Biochemist: Our target is a DUF2922 domain-containing protein from Globicatella, and the starting design is a 94-residue minibinder.

Target: MAEVTTTNLELQIKNAAGKAKVVRVPEPSLGLDRVTTEKAAQDLIEANIFVDDSGDPYVTNVGARYVKRTVDEIYNVENEPAV

Starting design: DDEDEDEDEDSLLNLLLSKSIFKKFFRMVKKVSGSKSPSELFEKAFKTYGKPALKLIKSFRKLGIINIKFSKKELRKRLKKRFKKKFKKYLKKQ

How does the binder sit?

Structural biologist: Its third helix lays Leu56, Phe60 and Leu63 against the target helix around Ala40. The following loop hydrogen-bonds to target Ser29. Helix 1 meets target Val23, Val25 and Pro26, while helix 2 follows the target loop from Asn48 to Asp53. Every structure and outcome here is a model's prediction, with nothing measured in a lab. Each mutant is compared with the parent, the best design so far.

Biochemist: What does Ile21Phe/Lys24Arg do to the binder?

Structural biologist: Ile21 rests on target Ile49 and Phe50, and Lys24 touches target Val51 and hydrogen-bonds to the Asn48 backbone. Computed binding is about the same, so the parent stays. Phe21 keeps only the Ile49 contact and Arg24 only the hydrogen bond, suggesting that the extra bulk adds little.

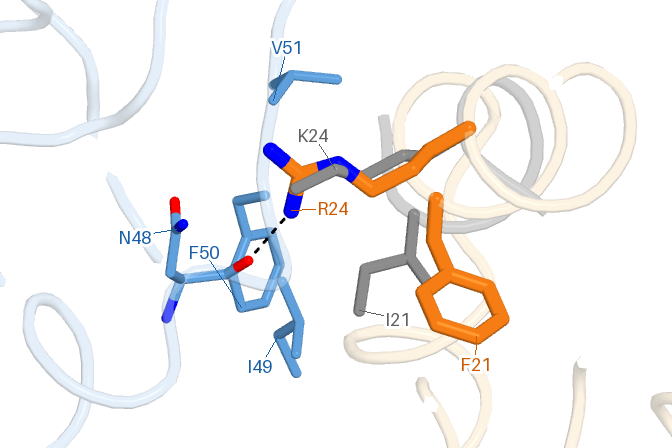
Ile21Phe/Lys24Arg beside target Asn48 to Val51, with old side chains gray, new ones orange and target residues blue. The close-ups each come from a single predicted structure, whose polar contacts are dashed; the text goes by what most predictions agree on, which may be fewer bonds.

Biochemist: And Leu15Asn/Ile65Gln?

Structural biologist: Leu15 touches target Val23 and Val25. Ile65 sits among target Leu32, Thr36 and Ala40, its backbone bonded to that of Ser29. Computed binding drops sharply. The model cannot place this mutant reliably, probably because polar amides suit those largely nonpolar surfaces poorly.

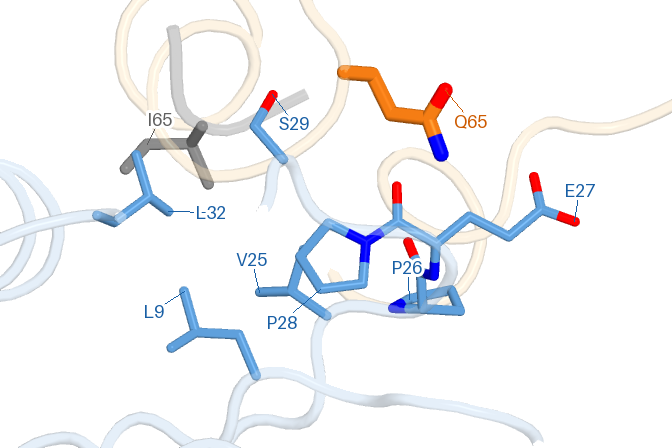
Ile65Gln, overlaid on the parent's pose, near target Val25, Ser29 and Leu32.

Biochemist: What about Ile65Val/Ile66Val?

Structural biologist: Ile65 fills that same site, while Ile66 only grazes target Val25 and Ser29. This mutant is far less likely to bind, by the model. No dependable pose emerges. Each side chain loses just one carbon, so the loop may need an exact fit, though either mutation could be responsible.

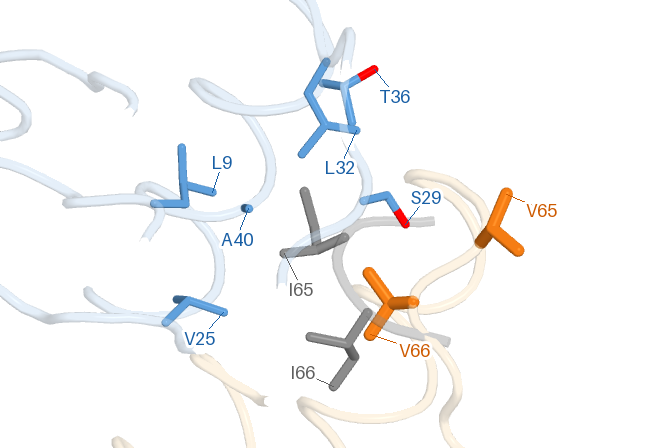
Ile65Val/Ile66Val, overlaid on the parent's pose, near target Ser29, Leu32, Thr36 and Ala40.

Biochemist: How does Leu16Met/Leu56Tyr fare?

Structural biologist: Leu16 brushes target Phe50, and Leu56 lies against target Asp43 and Leu44. Computed binding hardly moves. Met16 remains peripheral, and Tyr56 touches target Leu44, Ile49 and Phe50 but leaves Asp43, apparently an even trade.

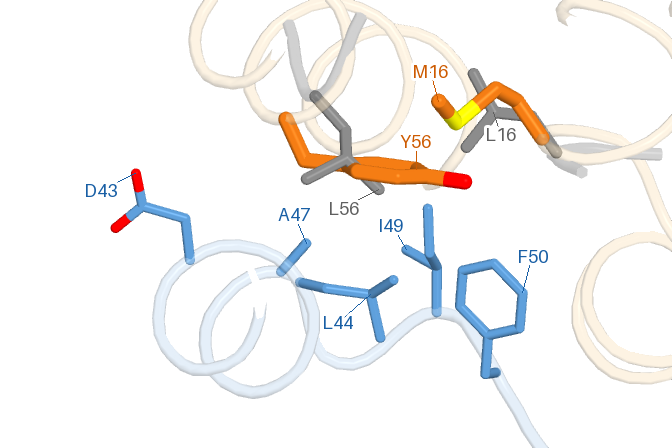
Leu16Met/Leu56Tyr with target Asp43, Leu44, Ile49 and Phe50.

Biochemist: And Ser11Met/Lys23Ile?

Structural biologist: Ser11 touches target Pro26, and Lys23 forms a salt bridge with target Asp53. The mutant is about as likely to bind, by the model. Met11 still meets Pro26, and Ile23 leans on target Val51 and Asp53, perhaps offsetting the lost charge pair.

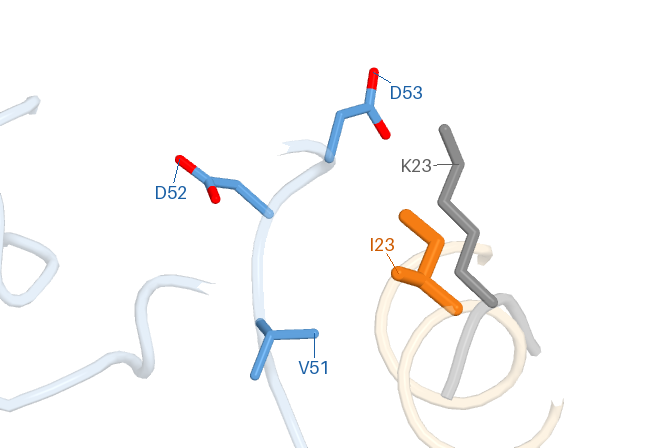
Lys23Ile beside target Val51, Asp52 and Asp53.

Biochemist: What happens with Ser20Asn/Met28Glu?

Structural biologist: Ser20 hydrogen-bonds to the backbone of target Val51, while Met28 makes no lasting contact. Computed binding goes up, and this becomes the parent. Asn20 keeps the bond and also packs against Val51, and Glu28 stays off the target. Binder Leu15 gains target Phe50, although helix 2 loses its Ile49 packing, Asn48 bond and Asp53 salt bridge. A snugger Asn20 is a plausible cause, but Glu28 could contribute indirectly.

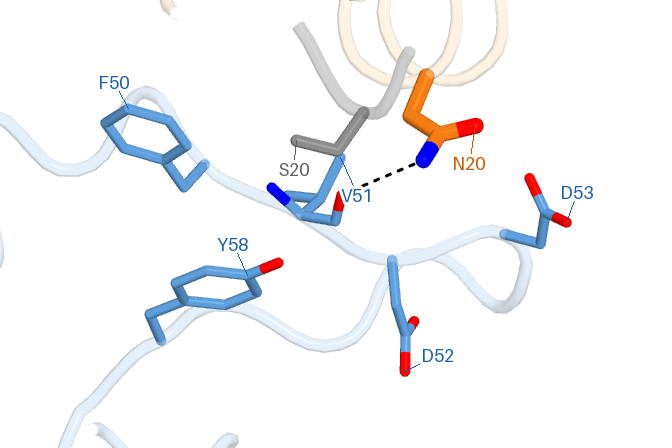
Ser20Asn with target Phe50 to Asp53 and Tyr58.

Biochemist: On that parent, what about Asn20Phe/Gly64Asn?

Structural biologist: Asn20 holds target Val51, and the Gly64 backbone bonds to target Ser29. Computed binding goes down. In a shifted pose, Phe20 covers target Val51 to Asp53 without the hydrogen bond, Asn64 moves to target Val25 and Pro26, and binder Ile65 loses its Ser29 bond. The new contacts seem not to repay those losses.

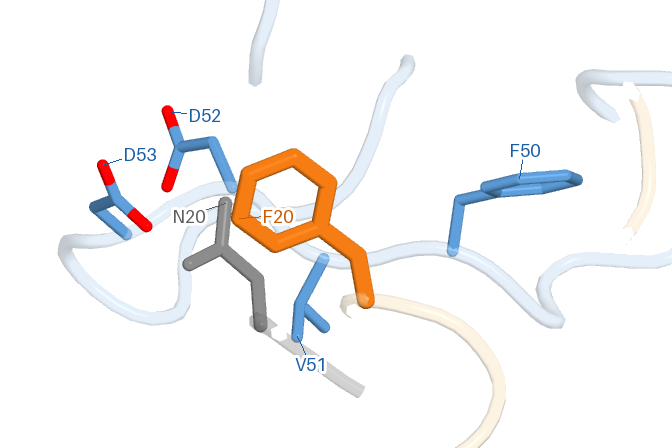
Asn20Phe beside target Phe50 to Asp53.

Biochemist: And Pro52Ile/Leu56Trp?

Structural biologist: Pro52 rests on target Ile49, and Leu56 on target Asp43, Leu44 and Ala47. By the model, binding becomes much less likely. Ile52 scarcely reaches Ile49, and Trp56 leaves the target helix for Ile49 and Phe50. Tyr56 kept Leu44 and was tolerated, so abandoning the helix may matter, as may replacing the proline.

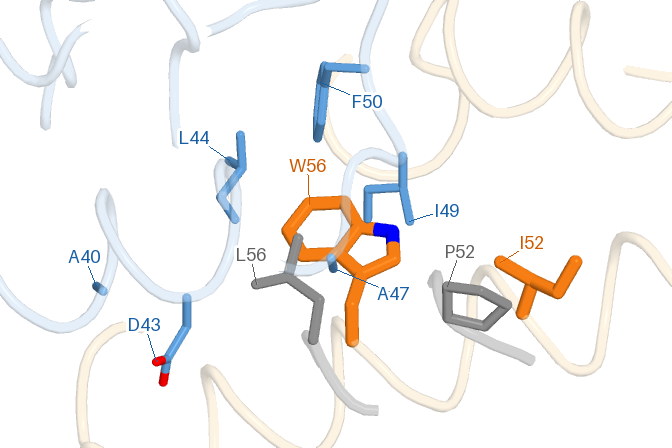
Pro52Ile/Leu56Trp with target Asp43, Leu44, Ala47, Ile49 and Phe50.

Biochemist: What comes of Ala53Leu/Phe60Arg?

Structural biologist: Ala53 grazes target Ile49, and Phe60 sits against target Leu11 and Ala40. Computed binding falls steeply. The model finds no convincing placement. Burying arginine's charge in a hydrophobic patch is the likely problem, though Leu53 might also crowd its neighbours.

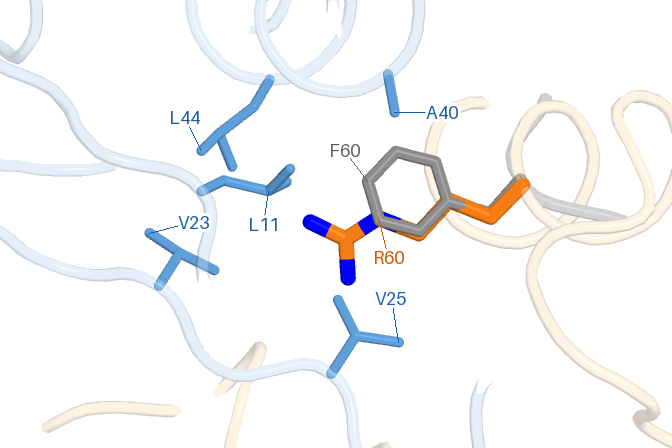
Phe60Arg among target Leu11, Val23, Val25, Ala40 and Leu44.

Biochemist: How about Leu15Ile/Leu63Ile?

Structural biologist: Leu15 touches target Phe50, and Leu63 target Lys39 and Ala40. This one is far less likely to bind, by the model. The binder shifts, leaving Ile15 almost out of contact and Ile63 against target Leu9, Val25, Leu32 and Ala40. Target Ser29 now bonds to binder position 63 instead of 64 and 65. Isoleucine's branching near the backbone may spoil the original fit.

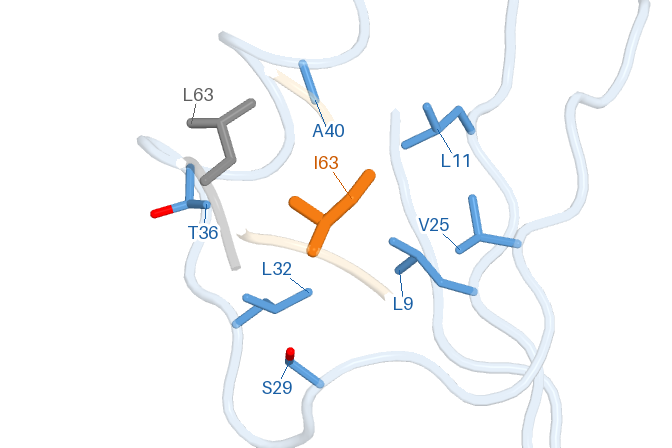
Leu63Ile, with the parent overlaid on the new pose, near target Leu9, Val25, Ser29, Leu32 and Ala40.

Biochemist: And Leu15Ala/Lys23Arg?

Structural biologist: Leu15 meets target Phe50, while Lys23 has no steady partner in this parent. Computed binding stays roughly level. Ala15 gives up most of its contact and Arg23 forms a salt bridge with target Asp53, so the effects may cancel, or both may be small.

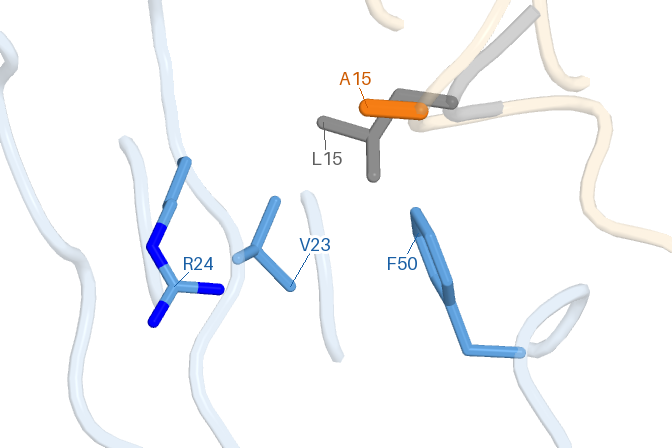
Leu15Ala near target Val23, Arg24 and Phe50.

Biochemist: What does Ile21Val/Phe60Trp do?

Structural biologist: Ile21 now only skims target Ile49 and Val51, and Phe60 touches target Leu11 and Ala40. Computed binding is essentially unchanged, so neither is kept. Val21 meets target Phe50. Trp60 adds target Val25, Leu44 and a hydrogen bond to the Ala40 backbone, while binder Leu16 loses Phe50. The contacts don't readily explain the lack of gain.

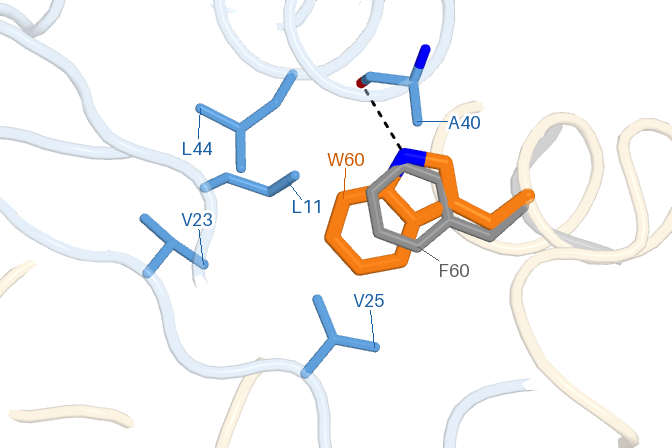
Phe60Trp among target Leu11, Val25, Ala40 and Leu44.

Biochemist: And Asn20His/Ile65Phe?

Structural biologist: Asn20 bonds to target Val51, and Ile65 bonds to target Ser29 while touching Leu32 and Ala40. There is a large fall in computed binding. The pose moves, His20 touches Val51 without the bond, Phe65 disengages, and binder Gly64 also lets go of Ser29. The ring may not fit the space that isoleucine occupies.

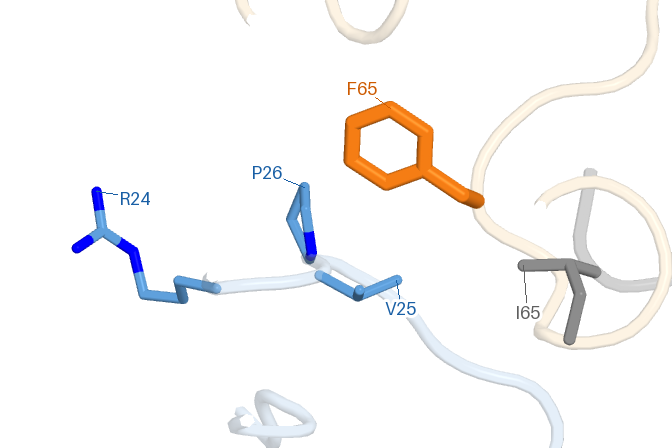
Ile65Phe, with the parent overlaid on the new pose, near target Arg24, Val25 and Pro26.

Biochemist: How does Leu15Trp/Leu56Phe compare?

Structural biologist: Leu15 lies on target Phe50, and Leu56 on target Asp43, Leu44 and Ala47. The mutant is less likely to bind, by the model. Trp15 spreads over target Val23 to Pro26 and bonds to the Arg24 backbone, while Phe56 touches the same residues as the tolerated Tyr56. These contacts offer no clear reason for the decline.

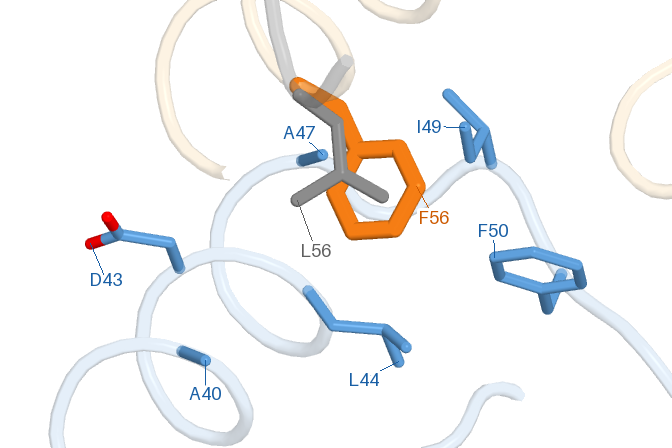
Leu56Phe with target Asp43, Leu44, Ala47, Ile49 and Phe50.

Biochemist: What about Ser59Tyr/Leu63Glu?

Structural biologist: Ser59 hydrogen-bonds to target Asp43, and Leu63 covers target Lys39 and Ala40. Computed binding goes far down. The placement becomes uncertain, perhaps because a bulky ring disrupts a close polar contact, or because a carboxylate replaces hydrophobic packing.

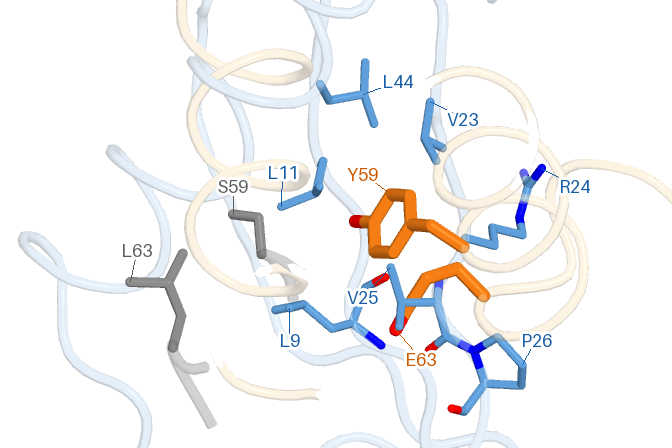
Ser59Tyr/Leu63Glu, overlaid on the parent's pose, near target Leu9, Leu11, Val25 and Leu44.

Biochemist: And Ser11Lys/Phe60Trp?

Structural biologist: Ser11 just brushes target Pro26, and Phe60 rests on target Leu11 and Ala40. This mutant is far more likely to bind, by the model, and becomes the parent. Lys11 packs against Pro26, and Trp60 again adds target Val25, Leu44 and the Ala40 backbone bond. Binder Ile21 regains target Ile49, and Lys24 bonds to the backbone of target Gly55. The indole plausibly fills the patch better, but it brought no gain alongside Val21, so the credit belongs to the pair.

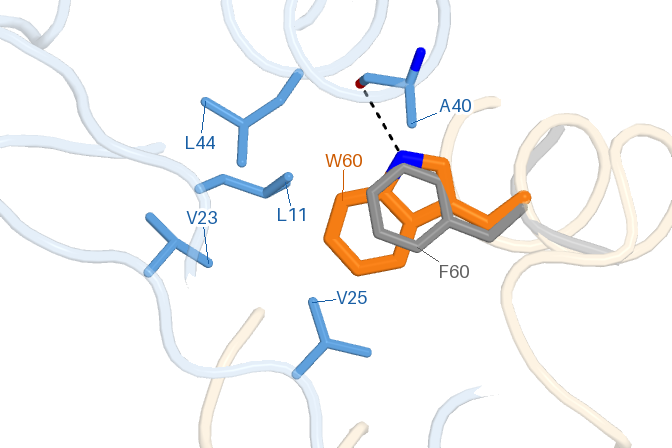
Phe60Trp with target Leu11, Val23, Val25, Ala40 and Leu44.

Biochemist: What happens with Asp10Arg/Asn67Lys?

Structural biologist: Asp10 has no regular contact, and Asn67 hydrogen-bonds to target Ser29. Computed binding goes down, so the parent stays. Arg10 remains off the target, Lys67 only grazes target Glu27 and Ser29, and binder Lys24 loses its bond to target Gly55. The missing hydrogen bonds may account for it.

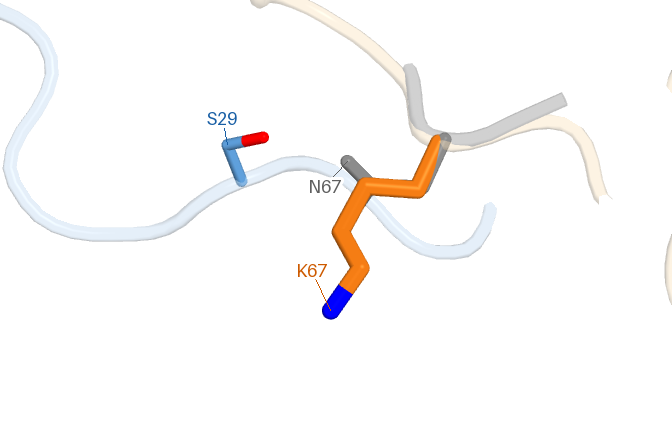
Asn67Lys beside target Ser29.

Biochemist: Which design comes out best overall?

Structural biologist: The one carrying Ser11Lys/Ser20Asn/Met28Glu/Phe60Trp. Its interface is confidently predicted, and its computed binding is far above that of the start.

Final design: DDEDEDEDEDKLLNLLLSKNIFKKFFREVKKVSGSKSPSELFEKAFKTYGKPALKLIKSWRKLGIINIKFSKKELRKRLKKRFKKKFKKYLKKQ

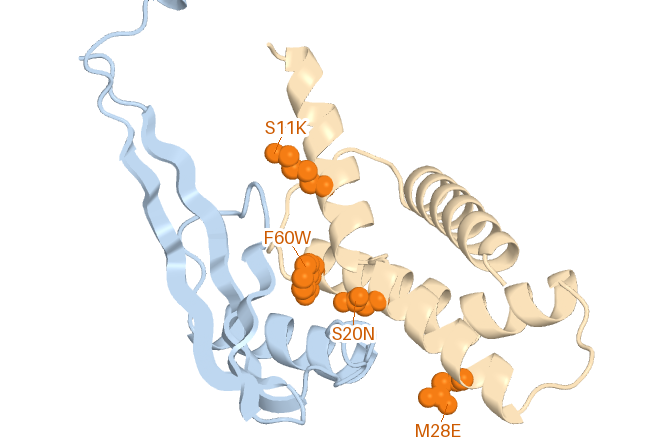
The final complex, with the target pale blue, the binder pale orange and side chains that differ from the start as orange spheres.

Biochemist: So what does this target want from a binder?

Structural biologist: The mutations came in pairs, so single-position preferences are inferences. The predictions favor a large aromatic at binder position 60, against target Leu11, Val25, Ala40 and Leu44, with tryptophan doing best when paired with binder Lys11. Around it, they favor leucines at 56 and 63 on the target helix, and a small hydrogen-bonding residue at 59 for target Asp43.

On one flank, binder Gly64, Ile65 and Asn67 hydrogen-bond to target Ser29, with isoleucine supplying the hydrophobic fit. On the other, a compact polar residue such as Asn20 bonds to the backbone of target Val51. Binder positions 21 and 23 look more forgiving.

The predictions argue against charge at 60 or 63, and against reshaping the binder from 63 to 65, where every mutant lowered computed binding, even with conservative substitutions. Extra bulk at 15, 20 or 56 brought no predicted gain, even where it reached more of the target.